Researcher: A tyrosine in a loop stands out on this target, an ASCH domain-containing protein from Geoglobus, because the strands of our 76-residue minibinder gather around it.

The target sequence is: MKHLEFKGKYLQKLLSGEKRATIRKRVYVKPGELVYVHCGGNIVGRARIKDVREIGLDEIDEEVARKEGFESVEELVAELRGYYSDRDRLYLIEFDFEPFEKPLDPAEMYYENDDLIEIARKAVDSDVLSEEEKEVLRLFLKTGSIRKTAFRLGGLSRRGVVREALRKARKIVNEQK

The starting binder is: QEKEFKYYKNDENGVYFGEIKGVKIWIHELDDYDEENGKVPVLIAIYSGDELIETIYDLTEDELDKLYEEFEKLFR

Structure prediction before any mutation:
């Protein structure tokens, strides 16, 4: 699941639903996606992406400023000029925020990756995996490395294929508990 | 209060987190390798109190490996 990061000062406006948009220079999310929301370095909930559109600084109006959680266009534009220039292509990302009851510590959500070999070993023979996915896991068991496995699969561009096989393997192992 | 060093990684999802002296650093590979451009989009988010510095970089595999090496040095 992808992530969307915010300064800690926006926490209350996210929680109240006042902040339901953000303007970014680079966009990696798409309408319909569900993403984790980070605020002040804690994972505070999820956002469903509603819309992504290009916007110029001169196109920012009071409605956009309110969705961003700002009191005025002037305040929003001043904030954006601290990050971006007039030459930057900017995008308005609109979302619905769904808070967790309690912010998650990254350790509670993520942990060290030292169990991947054990996950792959437990899942490699599962009937849920395709033969291609099984072969990826067998290569990973030989190399112990996502990077080295991708290289054997034709290049480092194949890391995503290796990661996907390992994510499936983890689901298989977690469902057998 | 003594500051703690924390380091977590989830390589299967391309997510890395570290905390050094109250500064929190996220590194997240956003998409798989872009064969056409030879690069991986990487989000780096740095929190210091309420402040956030967030930048997305398009990195080659060599640049990404160097980034991970430098990140891991900060926590060792």
């Amino acid at each position: 699941m992808k992530h969307l990061e915010f300064k800690g000062k926006y926490l209350q406006k996210l929680l109240s639903g006042e902040k339901r948009a953000t303007i970014r220079k680079r966009v990696y999310v798409k309408p319909g996606e569900l993403v984790y929301v980070h605020c002040g370095g804690n994972i505070v909930g999820r956002a469903r992406i509603k819309d992504v559109r290009e916007i110029g600084l001169d196109e920012i109006d009071e409605e956009v400023a309110r969705k961003e959680g700002f009191e005025s266009v002037e305040e929003l534009v001043a904030e954006l000029r601290g990050y971006y220039s007039d030459r930057d292509r900017l995008y308005l990302i609109e979302f619905d925020f769904e808070p967790f009851e309690k912010p998650l510590d990254p350790a509670e959500m993520y942990y060290e990756n030292d169990d991947l070999i054990e996950i792959a070993r437990k899942a490699v023979d599962s009937d849920v995996l395709s033969e291609e996915e099984k072969e990826v896991l067998r290569l990973f068991l030989k190399t112990g490395s996502i990077r080295k496995t991708a290289f054997r699969l034709g290049g480092l561009s194949r890391r995503g294929v290796v990661r996907e096989a390992l994510r499936k393997a983890r689901k298989i192992v977690n469902e057998q508990k | 209060q003594e500051k703690e060093f924390k380091y977590y990684k989830n390589d299967e999802n391309g997510v890395y987190f570290g905390e050094i002296k109250g500064v929190k650093i996220w590194i997240h590979e956003l998409d798989d390798y872009d064969e056409e451009n030879g690069k991986v989009p990487v989000l780096i988010a740095i929190y210091s109190g309420d402040e956030l510095i967030e930048t997305i970089y398009d990195l080659t595999e060599d640049e990404l490996d160097k980034l991970y090496e430098e990140f891991e040095k900060l926590f060792r």

Modeller: That is the target's Y110. Nearby lie a strand carrying its H3 and E5, a glycine turn at G40 and G41, and a helical face rich in arginines. All structures and binding effects here come from prediction, with no laboratory measurement behind them.

Researcher: If the binder carries Y47->K, how does it fare against the starting design?

Modeller: Likely worse. The binder's Y47, on strand 4, rests against the target's E5, G40 and G41, and with lysine the complex cannot be placed reliably. Glycines leave backbone exposed, which a flat ring probably covers better than a flexible, charged chain.

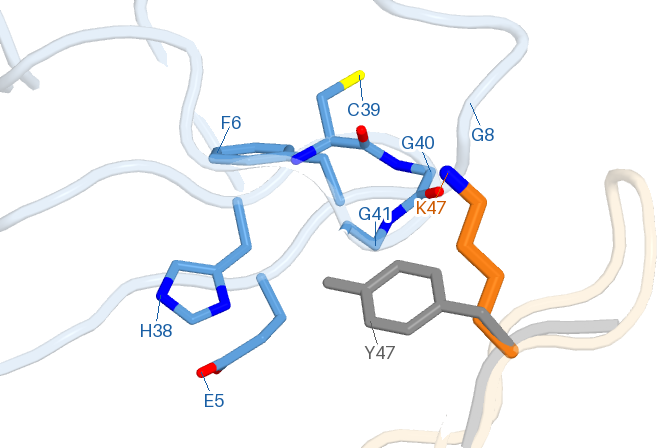
Y47->K laid onto the earlier pose near the target's E5, G40 and G41, with the old side chain gray, the new one orange and target residues blue. Only one of the repeated predictions is pictured each time, with dashes for its possible hydrogen bonds; a bond that most other predictions lack is treated as absent in the text.

Researcher: Is the interaction likely to be reinforced by V40->F?

Modeller: Yes, likely reinforced, and this becomes the current lead. The binder's loop valine has no consistent partner, whereas phenylalanine reaches the target's L156 and S157, apparently burying surface that valine is too short to cover. The binder's E61 also gains a hydrogen bond to the backbone of L156, though its E12 stops packing against the target's R170.

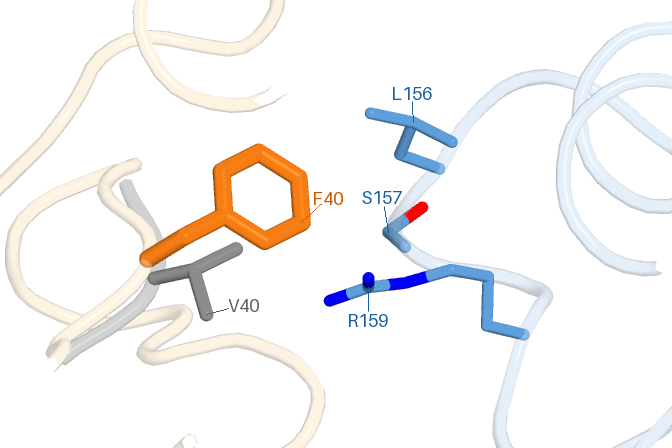
V40->F beside the target's L156, S157 and R159.

Researcher: Does Y8->V improve binding?

Modeller: No, predicted binding is far worse. The binder's Y8, on strand 1, lies against the target's P106 and A107, and with valine no dependable arrangement emerges. Aromatic rings stack well on proline, and valine presumably cannot span the gap.

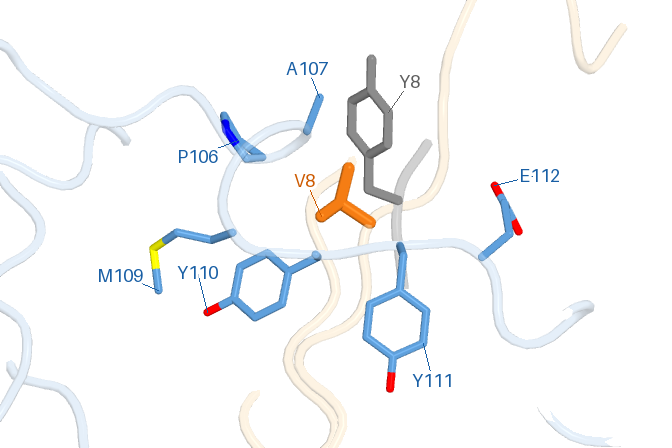
Y8->V laid onto the earlier pose near the target's P106, A107 and Y110.

Researcher: Does H28->Q make the binder stick better?

Modeller: No, modelled binding stays roughly where it is. The binder's H28, on strand 3, touches the target's H3 and hydrogen-bonds to E5. Glutamine bonds to the backbone of H3 instead and also touches K2, while the binder's E54 ends up near the like-charged E5. It looks like an even trade, and histidine stays.

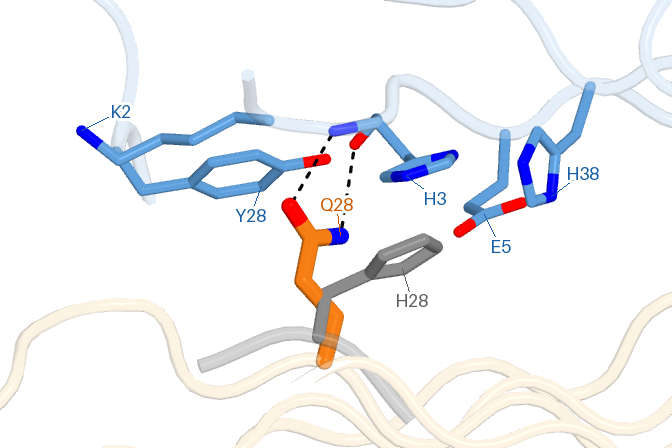
H28->Q with the target's K2, H3 and E5.

Researcher: How would you describe the impact of D11->T?

Modeller: Strongly negative, most likely. The binder's D11 sits in a loop, touching the target's I146 and bonding to R163 through its own backbone. Threonine leaves the binding mode uncertain. It could in principle make that backbone bond, so the lost charge near an arginine, or branching that disturbs the loop, may be responsible.

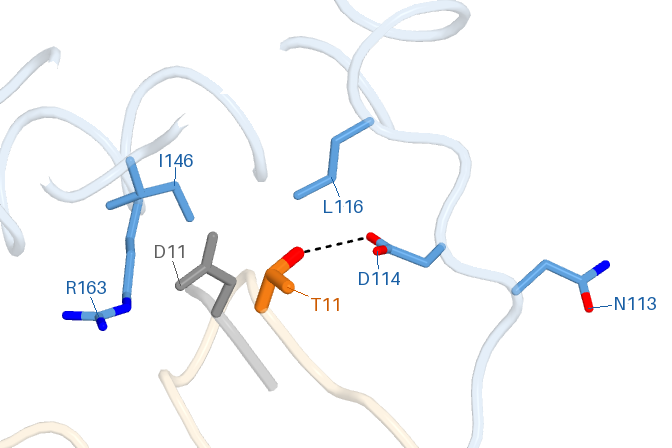
D11->T near the target's I146 and R163.

Researcher: Where does the D11->E/H28->Q variant land relative to the current lead?

Modeller: On par in the prediction, so neither change is kept. The binder's E11 preserves the contacts with the target's I146 and R163, consistent with this loop suiting an unbranched acid. The binder's Q28 again reaches the target's K2 and H3, this time retaining the bond to E5.

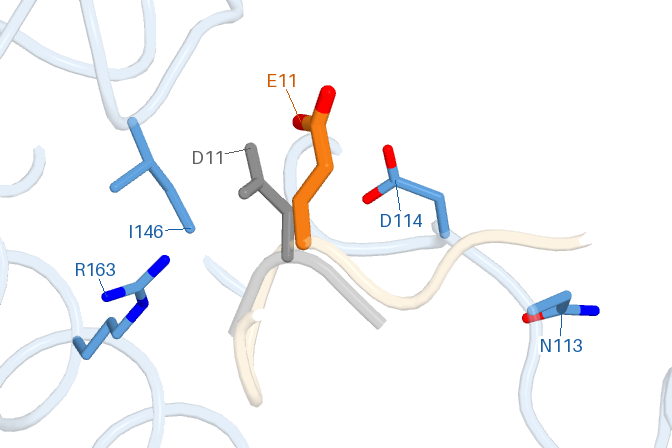
D11->E near the target's I146 and R163.

Researcher: Were the binder to carry K24->H/Y68->M, how would it compare?

Modeller: Likely far worse than the current lead. The binder's K24, on strand 3, lies over the target's G41 and hydrogen-bonds to N42, while its helix residue Y68 leans on the target's R147. The variant has no convincing docked position. Shortening the lysine or removing a ring from beside an arginine could each hurt, and this pair cannot separate them.

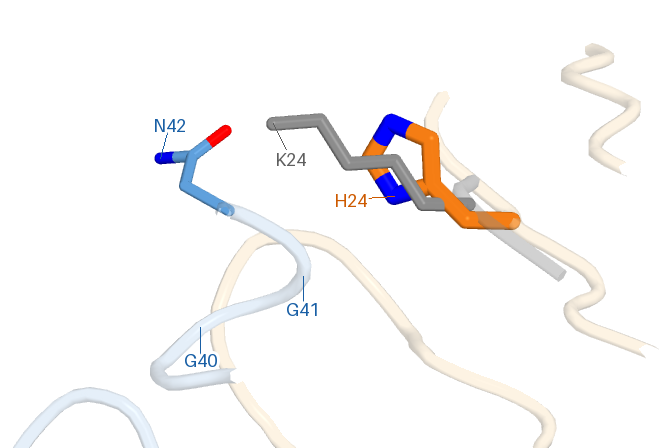
K24->H laid onto the earlier pose by the target's G40, G41 and N42.

Researcher: Would H28->Y strengthen the interaction?

Modeller: No, it is likely undermined. Like histidine, tyrosine touches the target's H3 and bonds to E5, and it also packs against that glutamate. But the binder's A45 and Y47 lose their packing and hydrogen bond, respectively, with E5, and its E54 sits near that like charge. The bigger ring may win its contact at its neighbours' expense.

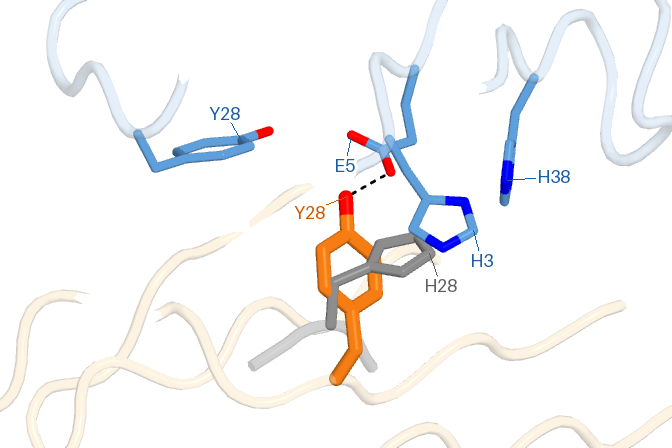
H28->Y with the target's H3, E5 and H38.

Researcher: Is binding improved by G14->E?

Modeller: No, it is expected to be much worse. The binder's G14, on strand 2, only grazes the target's R163, and with glutamate the partners have no well-defined fit. An acid beside arginine sounds attractive, but there may be no room, or the backbone may need glycine's flexibility. The contacts do not settle which.

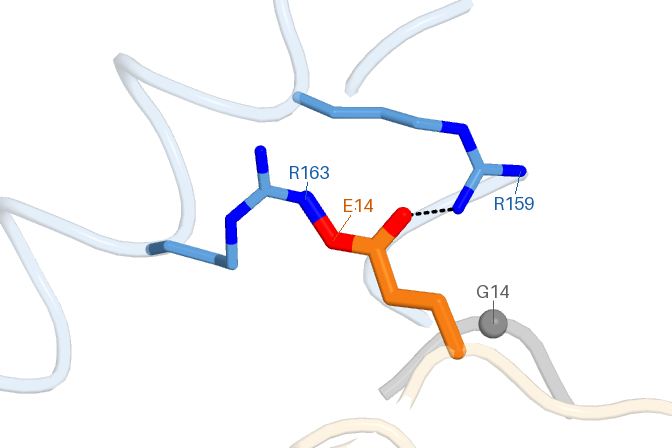
G14->E near the target's R159 and R163.

Researcher: Does the binder hold on better with K9->R/E29->L?

Modeller: No, predicted binding falls sharply. The binder's K9, on strand 1, just brushes the target's Y110 and Y111, while its E29, on strand 3, forms salt bridges with R159 and R163. The variant cannot be positioned with confidence. Leucine cannot pair with those arginines, which makes it the likelier cause, but neither change is isolated.

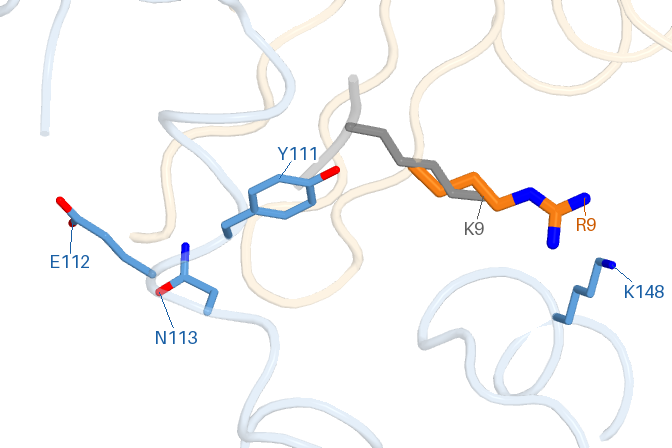
K9->R near the target's Y111, E112 and N113.

Researcher: What impact does E12->W have?

Modeller: Negligible, most likely, so glutamate stays. The binder's loop residue E12 touches the target's L116 and R167 and forms a salt bridge with R170. Tryptophan gives up that bridge but spreads across L116, L166, R167 and R170, keeping a backbone bond to R163. Elsewhere the binder's F40 and L64 gain packing, while its E29 loses the bridge to R163 and its E61 lets go of L156. Added burial seems to offset the lost polar contacts.

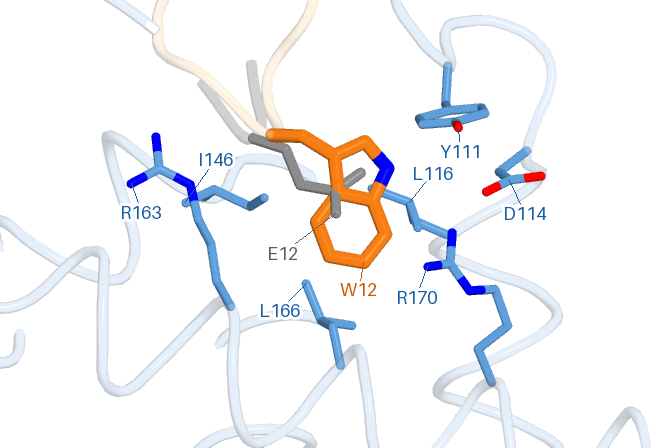
E12->W among the target's L116, R163, L166 and R170.

Researcher: Where does the K24->Q variant land?

Modeller: Far below the current lead, by prediction. The binder's lysine meets the target's G41 and N42, and glutamine yields no trustworthy complex. So a change here alone can do great harm. Glutamine and histidine can both hydrogen-bond, which suggests that lysine's reach or positive charge is what matters.

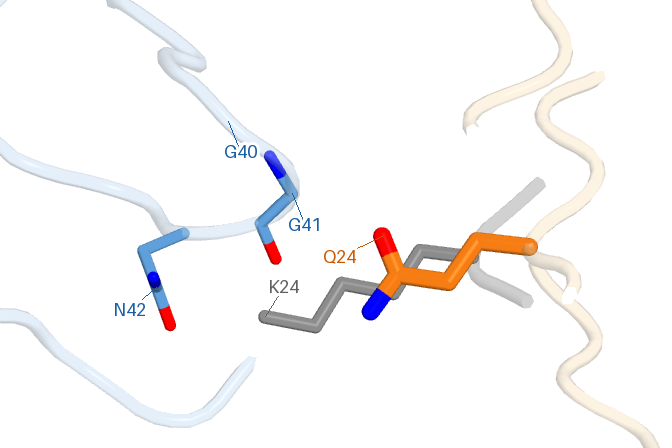
K24->Q laid onto the earlier pose by the target's G40, G41 and N42.

Researcher: How would the binder fare with L43->H/A45->I?

Modeller: Likely far better, and this becomes the current lead. On the binder's strand 4, L43 hardly reaches the target's E5, whereas histidine bonds to it and packs against H3. A45 touches only E5, while isoleucine extends to the target's H38 too. The binder's H28 and Y47 give up their bonds to E5, with H28 now bonding to H3, and its K24 gains a bond to the backbone of the target's G41. A polar partner beside a strand-friendly space filler plausibly suits this patch, though the credit belongs to the pair.

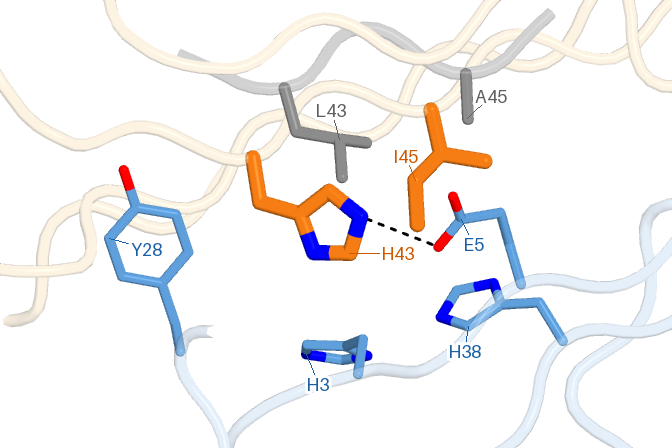
L43->H/A45->I facing the target's H3, E5 and H38.

Researcher: Is the interaction reinforced by W26->F?

Modeller: Yes, in the prediction, and it is carried forward as the current lead. The binder's W26, on strand 3, sits among the target's H38, I43, P106 and Y110. Phenylalanine keeps all but P106. The binder's K9 gains a backbone-to-backbone bond with Y110, although its E12 loses a salt bridge to the target's R167. Perhaps the smaller ring lets the backbones settle closer.

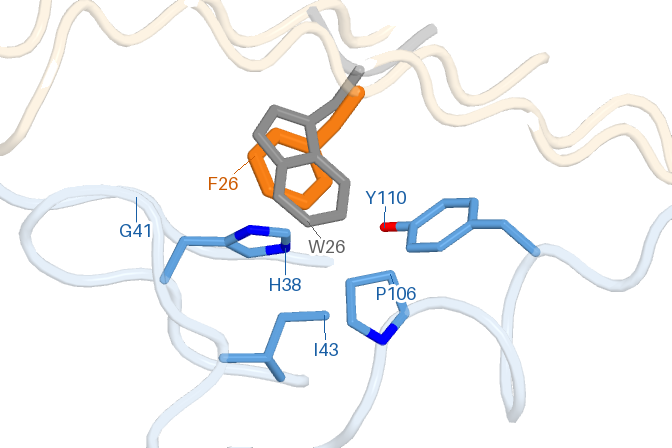
W26->F among the target's H38, I43, P106 and Y110.

Researcher: Does F17->Y improve binding?

Modeller: No, it is predicted to be roughly neutral. Either ring, on the binder's strand 2, lies against the target's P106 and Y110. The hydroxyl adds no evident bond, and phenylalanine stays.

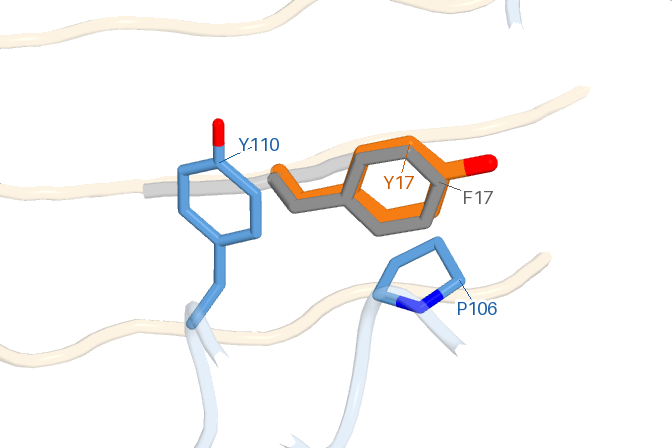
F17->Y beside the target's P106 and Y110.

Researcher: On the current lead, does H28->Q make the binder stick better?

Modeller: No, modelled binding gets worse. The binder's H28 now packs against and bonds to the target's H3 and Y110, whereas glutamine only bonds to the backbone of M1. The binder's Y8 also loses its packing on P106 and Y110, and its K9 loses the backbone bond to Y110. A new salt bridge from its K24 to the target's D105 does not make up for this. The once-neutral change probably costs more because histidine has acquired a different role.

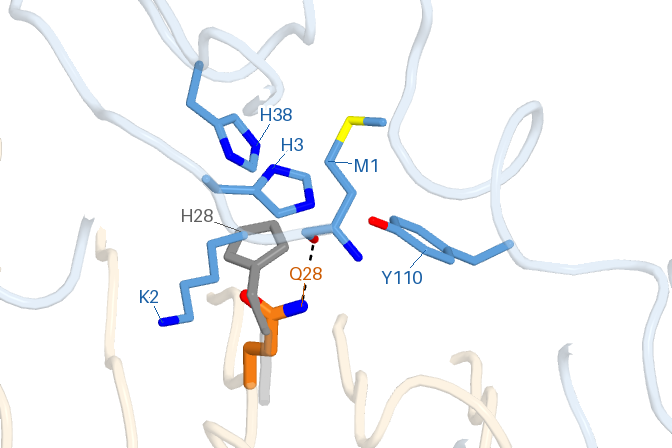
H28->Q with the target's M1, H3 and Y110.

Researcher: Which design comes out best overall?

Modeller: The one carrying W26->F/V40->F/L43->H/A45->I. It is predicted to bind far better than the start, with a confidently modelled interface.

Its sequence is: QEKEFKYYKNDENGVYFGEIKGVKIFIHELDDYDEENGKFPVHIIIYSGDELIETIYDLTEDELDKLYEEFEKLFR

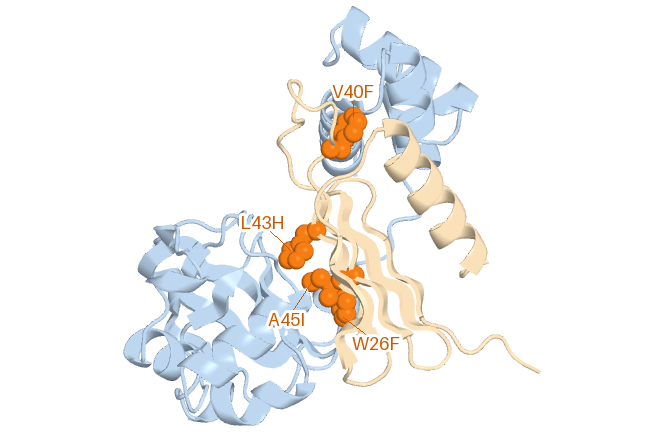
The final complex, with the target pale blue, the binder pale orange and side chains that differ from the start as orange spheres.

Researcher: What does this target want from a binder?

Modeller: The predictions favor aromatic rings around the target's P106 and Y110: tyrosine at binder position 8, phenylalanine or tyrosine at 17, and phenylalanine over tryptophan at 26. The target's H3, E5 and H38 suit the binder's H43 and I45 together, with H28 linking H3 to Y110. The glycine turn favors the binder's Y47 and K24, and the target's L156 favors a large hydrophobe such as the binder's F40. Facing the arginines, the predictions support an acid at binder position 11 and probably at 29, while 12 accepts glutamate or tryptophan.

They argue against giving up the rings at binder positions 8 and 47, shortening K24, putting threonine at 11 or glutamate at 14, and replacing H28, even with a residue that is tolerated while its neighbours are different.